Editing a nanobody against an Ilumatobacter DUF1349 protein

The target is a DUF1349 domain-containing protein from Ilumatobacter, possibly a single domain of it: MQLSDPFPLGGPPFDWLDDVGDATFEGGLLTMQAAPKTDWFNDPAGSARVANAPALMCRVSGNFQLEATINVDFAATFDAGVLFIHQTADDWAKLCFERDPTGQPMVVTVVTRGVSDDSNEPAVMGNTVRVRISRFGTALAFHYARSGLDGTTSWALSRLFALRSPALPMRAGFLTQSPTGNGCAARFSEIVFAATTLLDPRDGS

The starting nanobody, numbered sequentially rather than by an antibody scheme, is: EVQLVESGGGLVQTGDSLRLSCAASGSTFSLYRMAWFRQAPGKQRELVARVGFSGSLEYADFAKVRFTISRDTAKQTVYLQMSSLRPEDTAVYYCAVDYGFDNYWGQGTQVTVSS

Folding the sequences together gives this model.
């Protein structure tokens, strides 16, 4: 791995979950290159399990928040930059900034407890969005940032959930995927990792 | 909970082949990254081979020509096929659920290769 310290002062070190990927960290910017035909997906119809997108991850314990701005050079359907939570091959979750089949970028969340349970948020203008994973107790929340007409930023709750096995080791981090394409670049900036918790997951505070 | 039972170790001669088995009980072993490690006397435990979440295989340099890891999902078993064994392969071989930081270990099986 070419990264020296991908987190702000006091954060844990990151390493590859399994397969080694292509990542650089410079000046607070994490750039990841997805290889062709890479994904994490446990087809709810049971026909496929895919786990070949490399993920740059750290061990997490207790409450935490992982926050980043994701920028993606979308080239094909389902290209995405992702904040990722992982325990086992069947227990994981993705908070994706992803291109849909009509060419629209959007936040897509996938919670996998055996099989994958996908949910789409409304389309995002442009190729940049700010997102956050939060853990509080045994629960997890996914948020994304929306800009109000008055220029203020607010957190929208996308998912509030738990994985099946809270006692198993958990990792959190980053991946980039190109499930139908020949690769894409994603950039993660303004990365914040904090051992803190939410006051209210519904409003993101 | 995962329980791991290694078998297939023993005393063999240089040049022999040996197949180690690791049966996973109490869970579906396909949920985990699985590995073989070994520990020779006076040495640290070292990776021999790993099968990853994608099905990708990783081998230590000493193993990549002579050893093969495989898994049989129907039997919930991971194997290590060892060929062209050498005295320096003498070690206790451990099956592991490989989390990378909180590995779950079997009790190990002894392999001894005589010259």
């Amino acid at each position: 791995m070419q990264l020296s310290d991908p987190f702000p002062l006091g954060g844990p070190p990151f390493d590859w979950l399994d397969d080694v990927g292509d990542a650089t960290f410079e000046g607070g910017l994490l750039t990841m290159q997805a290889a062709p035909k890479t994904d994490w997906f446990n087809d709810p119809a049971g026909s496929a399990r895919v786990a070949n997108a490399p993920a740059l991850m750290c061990r997490v314990s207790g409450n935490f928040q992982l926050e980043a701005t994701i920028n993606v050079d979308f080239a094909a359907t389902f290209d995405a930059g992702v904040l990722f939570i992982h325990q086992t091959a069947d227990d994981w979750a993705k908070l994706c900034f992803e291109r849909d089949p009509t060419g629209q970028p959007m936040v897509v969340t996938v919670v996998t407890r055996g099989v994958s349970d996908d949910s789409n948020e409304p389309a995002v203008m442009g190729n940049t969005v700010r997102v956050r994973i939060s853990r509080f107790g045994t629960a997890l929340a996914f948020h994304y940032a929306r800009s109000g007409l008055d220029g203020t930023t607010s957190w929208a709750l996308s998912r509030l959930f738990a994985l099946r096995s809270p006692a198993l080791p958990m990792r959190a981090g980053f991946l980039t995927q190109s499930p139908t394409g020949n690769g894409c670049a994603a950039r993660f900036s303004e990365i914040v990792f904090a051992a803190t918790t939410l006051l209210d997951p519904r409003d993101g505070s | 909970e995962v329980q791991l039972v290694e078998s297939g170790g023993g005393l063999v001669q240089t040049g022999d082949s040996l197949r180690l088995s690791c049966a996973a009980s109490g869970s579906t072993f396909s949920l985990y990254r699985m590995a073989w490690f070994r520990q020779a006397p006076g040495k640290q435990r070292e990776l021999v081979a790993r099968v990853g979440f994608s099905g990708s295989l990783e081998y230590a340099d000493f193993a990549k020509v002579r050893f093969t890891i495989s898994r049989d999902t129907a039997k919930q078993t991971v194997y290590l096929q060892m060929s062209s064994l050498r005295p320096e392969d003498t070690a206790v071989y451990y099956c592991a659920v490989d989390y990378g930081f909180d590995n779950y270990w079997g009790q190990g099986t002894q392999v001894t290769v005589s010259s």

Every structure and binding outcome here comes from computation, not measurement.

The first trial makes D102Q in the binder's CDR3, where Asp102 forms a salt bridge with target Arg59. Here's the takeaway for D102Q: predicted binding deteriorates sharply. The variant cannot be placed reliably on the target. Glutamine is longer and uncharged, so the loss of the salt bridge is the likely cause. The starting design remains the baseline, the best design so far.

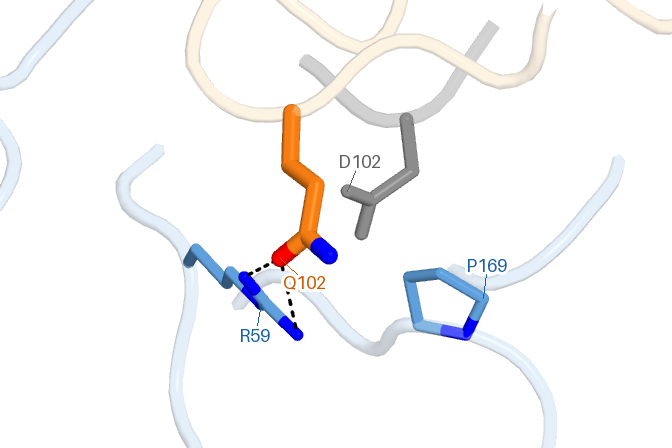
D102Q is shown near target Arg59 and Pro169, with the old side chain in gray, the new one in orange and target residues in blue. Only one of the repeated predictions is pictured each time, with dashes for its possible hydrogen bonds; the text counts only contacts that most of the models share.

Next comes F53Y in CDR2. Phe53 rests against target Leu17, Asp18, Trp40, His86 and Ala89, and its backbone hydrogen-bonds to Asp18. Engineered into the baseline, F53Y is predicted to tighten binding. Tyr53 keeps the same contacts, so they do not explain the gain, though a ring with a hydroxyl may suit this partly polar patch. F53Y is carried forward.

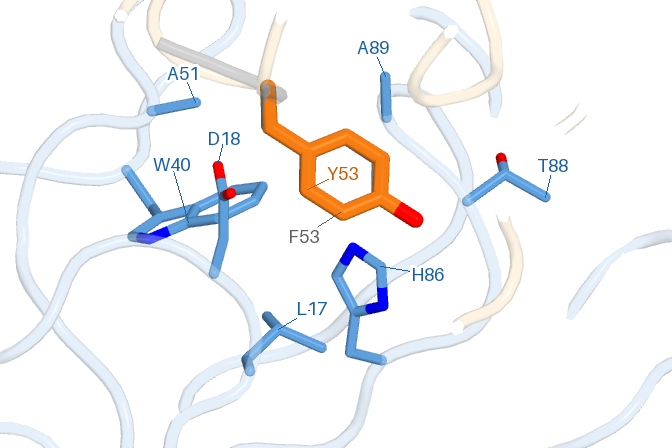
F53Y is shown with target Leu17, Asp18, Trp40, His86 and Ala89.

F101D changes a CDR3 phenylalanine that lies against target Arg59, Pro169 and Arg171. For the binder carrying F101D, the modelled association is favored over the baseline. Asp101 only grazes Arg171, so the design improves while giving up contact. The acid might suit the nearby arginines, or the bulky ring might have been an awkward fit. F101D joins the baseline.

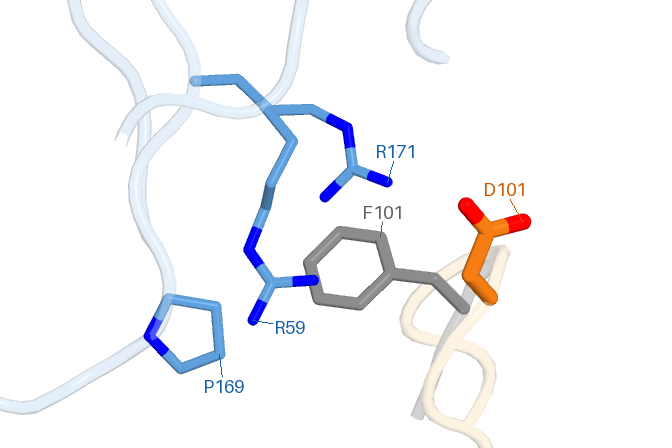
F101D is shown with target Arg59, Pro169 and Arg171.

In CDR1, Y32E replaces a tyrosine that leans on target Thr88. The predicted result is a gain in binding over the baseline. Glu32 touches both Thr88 and Ala89 and hydrogen-bonds to the backbone of Ala89. Binder Leu31 gives up its own backbone hydrogen bond with Ala89 and its contact with Asp90, meeting target Arg49 instead, while binder Asp102 gains contact with target Pro169. The new hydrogen bond plausibly helps, although these shifts may contribute too. Y32E is kept, alongside F53Y and F101D.

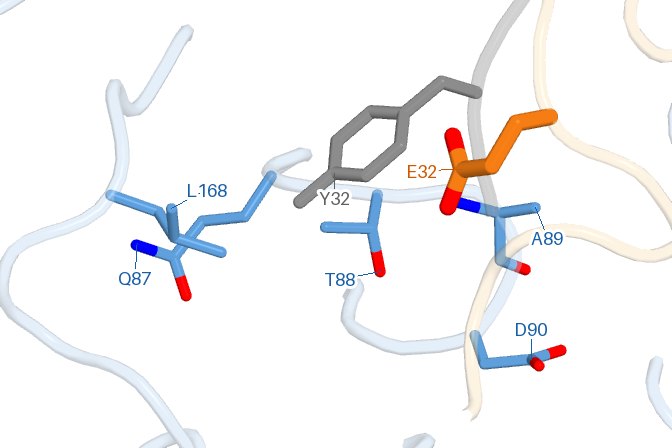
Y32E is shown with target Thr88, Ala89 and Asp90.

D101N swaps the binder's Asp101, at the fringe of target Arg171, for a neutral residue of similar shape. The D101N variant is about equal to the baseline in predicted binding. Asn101 makes no lasting contact with the target. Since removing the charge costs so little, the earlier gain probably owes more to losing phenylalanine than to attracting arginine. Asp101 stays.

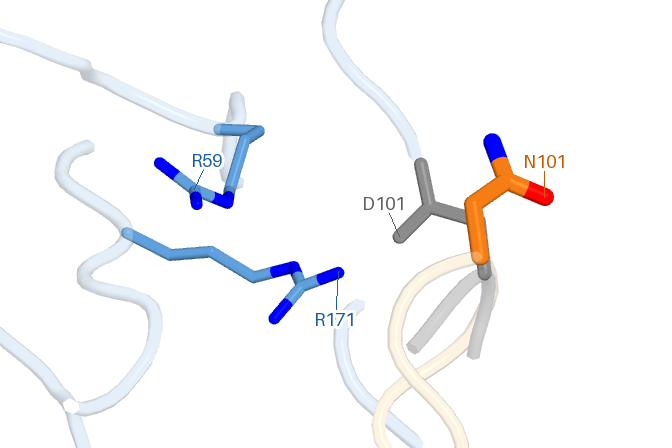
D101N is shown with target Arg59 and Arg171.

D101V puts a small hydrophobic side chain in place of the same aspartate beside target Arg171. Assuming the binder acquires D101V, the complex is expected to be about as stable as before. Val101 merely brushes Arg59 and Arg171. Acid, amide and hydrocarbon fare alike here, which suggests that modest size matters more than chemistry. The baseline is unchanged.

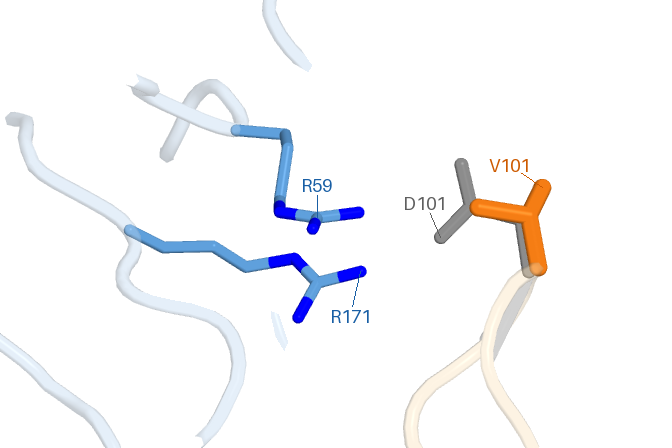
D101V is shown with target Arg59 and Arg171.

S54T alters a CDR2 serine that hydrogen-bonds to target Asp19 and sits against Asn52. For S54T, the takeaway is that computed binding deteriorates severely. No dependable pose emerges. Threonine keeps the hydroxyl but adds a methyl group, which may crowd the site or turn the hydroxyl away from Asp19. Ser54 is retained.

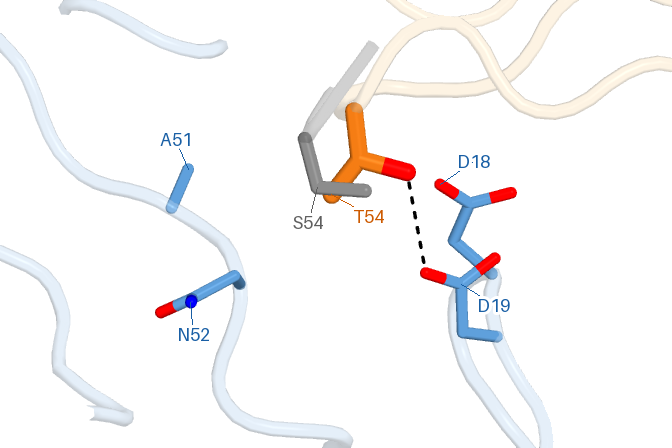
S54T is shown with target Asp18, Asp19, Ala51 and Asn52.

Y99S shortens CDR3's Tyr99, whose backbone hydrogen-bonds to target Arg171. Introduced into the baseline, it loosens predicted binding greatly, and the variant's position on the target becomes uncertain. Serine has the same backbone atoms, so that contact alone does not explain the loss. The ring may help hold CDR3 in shape. Tyr99 stays.

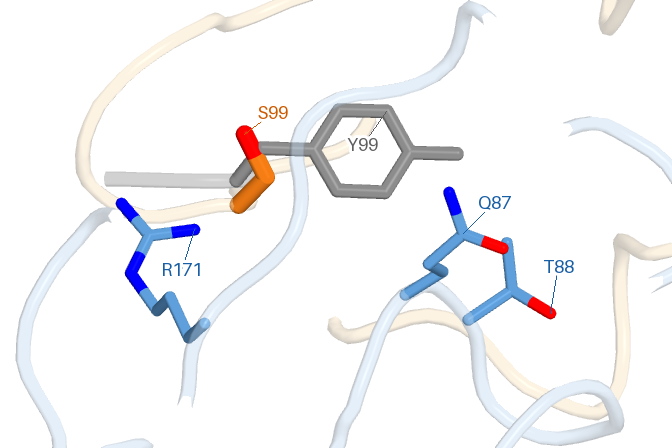
Y99S is shown laid onto the earlier design's pose, with target Gln87, Thr88 and Arg171.

S56Y enlarges Ser56, another CDR2 serine hydrogen-bonded to target Asp19. For the binder carrying S56Y, the predicted association is strongly disfavored relative to the baseline. Tyr56 only skims Asp19, and the hydrogen bond is gone. Binder Arg33 picks up a hydrogen bond to the backbone of target Leu17, but that does not compensate. Tyrosine's hydroxyl probably sits too far from the backbone to stand in for serine's. The edit is dropped.

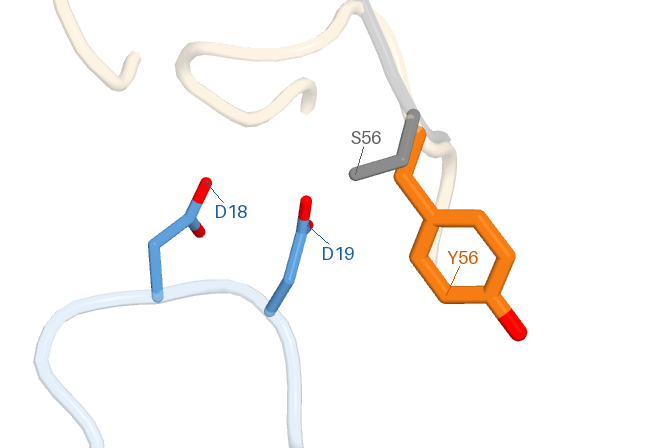
S56Y is shown with target Asp18 and Asp19.

E32M replaces the CDR1 glutamate that touches target Thr88 and Ala89 and hydrogen-bonds to the latter's backbone. In modelled binding, the result is a large loss relative to the baseline. Met32 still touches Ala89 but loses Thr88 and the hydrogen bond, while binder Tyr104 gains a contact with target Leu168. Methionine has a similar reach without the carboxylate, and tyrosine also lacked this bond, so the polar link likely explains glutamate's advantage. Glu32 is kept.

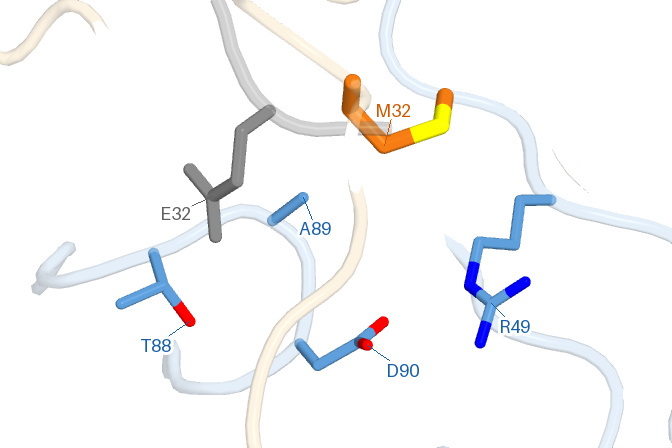
E32M is shown with target Arg49, Thr88, Ala89 and Asp90.

Y99G removes the side chain of binder Tyr99, the residue whose backbone bonds to target Arg171. The Y99G variant is predicted to be a much weaker binder than the baseline. It finds no convincing placement. Glycine, like serine, lacks the ring, and it also adds flexibility, so both results fit a role for tyrosine in supporting the loop. The baseline stands.

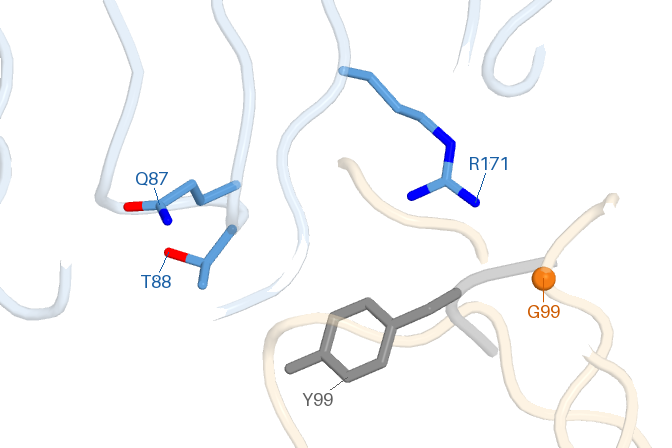
Y99G is shown with target Gln87, Thr88 and Arg171.

S54I puts isoleucine where binder Ser54 meets target Asp19 and Asn52. Should the binder acquire S54I, the complex is expected to be far less stable. Its pose cannot be established. Isoleucine has no hydroxyl to offer Asp19 and, like threonine, branches close to the backbone. Since threonine fares poorly even with a hydroxyl, limited room is a plausible common cause. Ser54 remains.

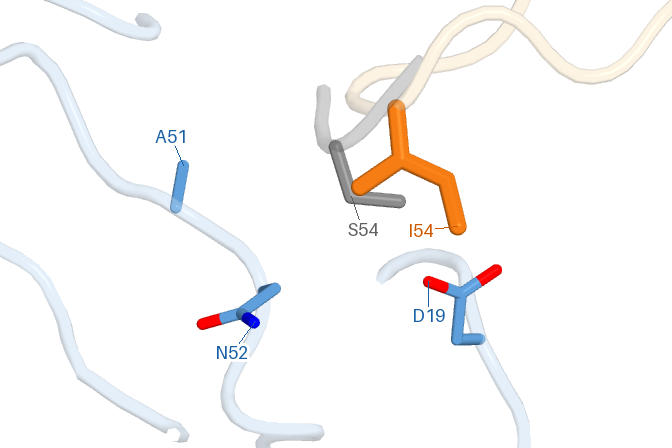
S54I is shown with target Asp19, Ala51 and Asn52.

R33T changes CDR1's Arg33, which lies against target Asp18 and forms a salt bridge with it. Here's the takeaway for R33T: predicted binding falls steeply. No trustworthy arrangement of the complex results. Threonine is short and neutral, so it presumably can neither reach the aspartate nor balance its charge. Arg33 is retained.

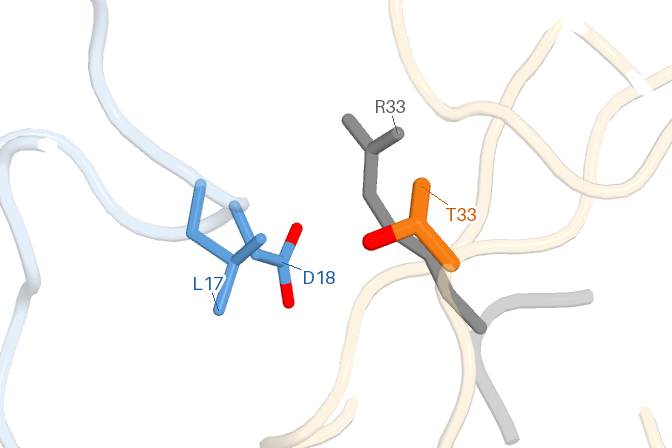
R33T is shown with target Leu17 and Asp18.

S27Y places a large ring at CDR1's Ser27, which has no persistent contact with the target. Engineered into the baseline, S27Y roughly preserves predicted binding. Tyr27 forms no steady contact either, suggesting that this position lies outside the working interface. The edit is not adopted.

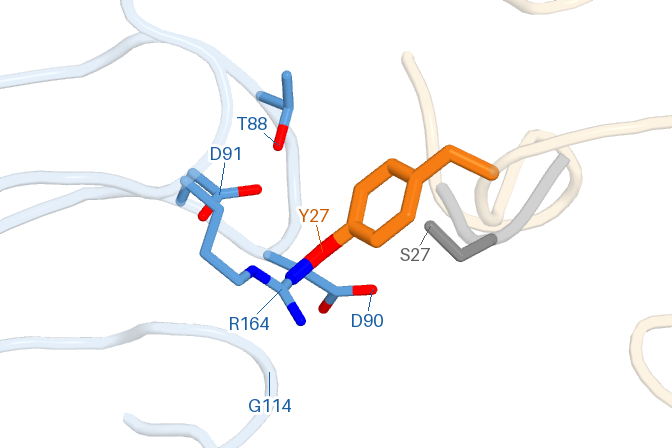
S27Y is shown with target Thr88, Asp90, Asp91, Gly114 and Arg164.

R33N exchanges binder Arg33, the salt-bridge partner of target Asp18, for an amide. With R33N, the computed association is heavily disfavored relative to the baseline. The model gives no reliable pose. Asparagine can donate hydrogen bonds, but like threonine it lacks arginine's length and charge, so polarity alone appears insufficient. Arg33 stays.

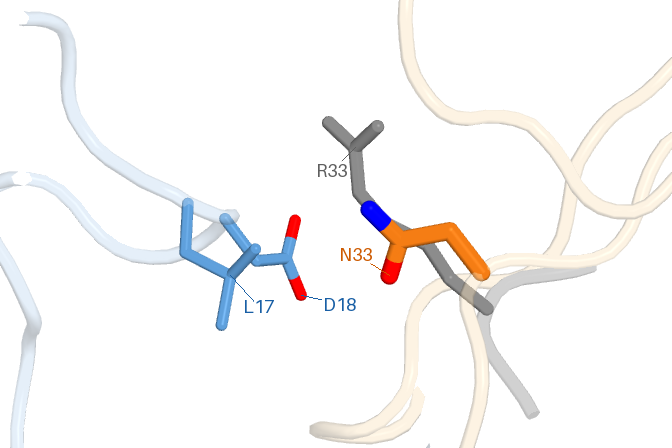
R33N is shown with target Leu17 and Asp18.

R33E reverses the charge of the binder arginine paired with target Asp18. The outcome is a large predicted loss of binding relative to the baseline. Where the variant would sit is unclear. Glutamate would be expected to repel Asp18, but neutral replacements also fare very poorly, so the missing salt bridge may be explanation enough. The edit is discarded.

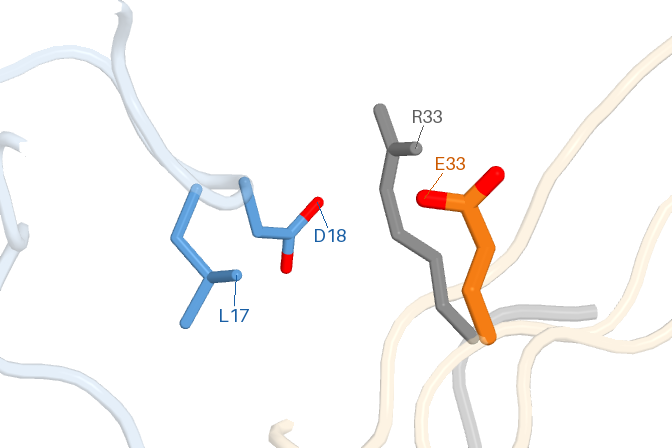
R33E is shown laid onto the earlier design's pose, with target Leu17 and Asp18.

S27A removes the hydroxyl from binder Ser27, which makes no regular contact with the target. The S27A variant is essentially no different from the baseline in predicted binding. Ala27 also stays clear of the target, and the similar results for small and large side chains suggest a tolerant position. Ser27 is left in place.

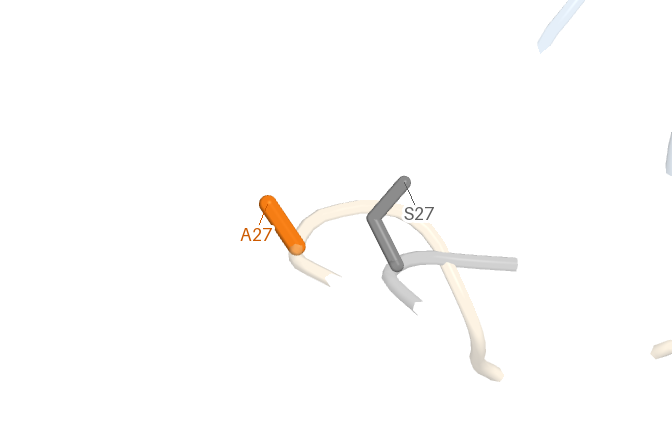
S27A is shown with no target residue close enough to be drawn.

The best design overall carries Y32E/F53Y/F101D. It is predicted to bind far better than the starting nanobody, with moderate confidence in the modelled interface. Its sequence is: EVQLVESGGGLVQTGDSLRLSCAASGSTFSLERMAWFRQAPGKQRELVARVGYSGSLEYADFAKVRFTISRDTAKQTVYLQMSSLRPEDTAVYYCAVDYGDDNYWGQGTQVTVSS

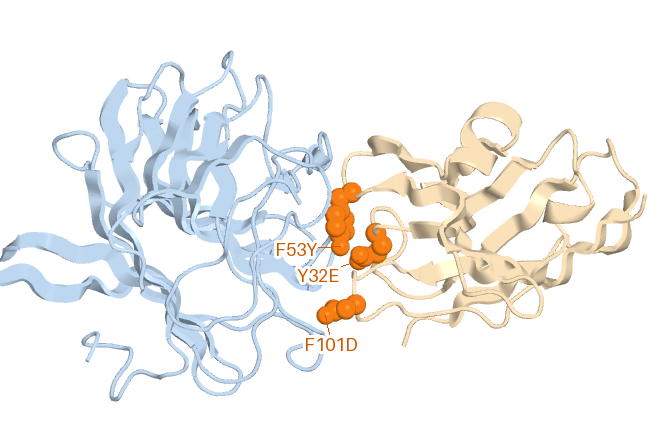
The whole final complex is shown with the target in pale blue, the binder in pale orange and the side chains that differ from the start as orange spheres.

The predictions favor a binder that complements the target's acidic loop at Asp18 and Asp19. That means a long, positive arginine at binder position 33 for Asp18, and small hydroxyl-bearing serines at 54 and 56 for Asp19. At binder position 53, tyrosine is preferred to phenylalanine against the patch formed by target Leu17, Asp18, Trp40, His86 and Ala89. At 32, the models favor a glutamate that can hydrogen-bond to the backbone of target Ala89.

In CDR3, they favor an acidic Asp102 opposite target Arg59, and Tyr99 beside target Arg171, its ring apparently needed even though the contact runs through its backbone. Binder position 101 does better with aspartate, asparagine or valine than with phenylalanine, and position 27 seems to offer little either way. The changes to avoid, by these predictions, are removing the charge at 33 or 102, enlarging the serines at 54 or 56, shrinking Tyr99, and trading Glu32 for a hydrophobic side chain.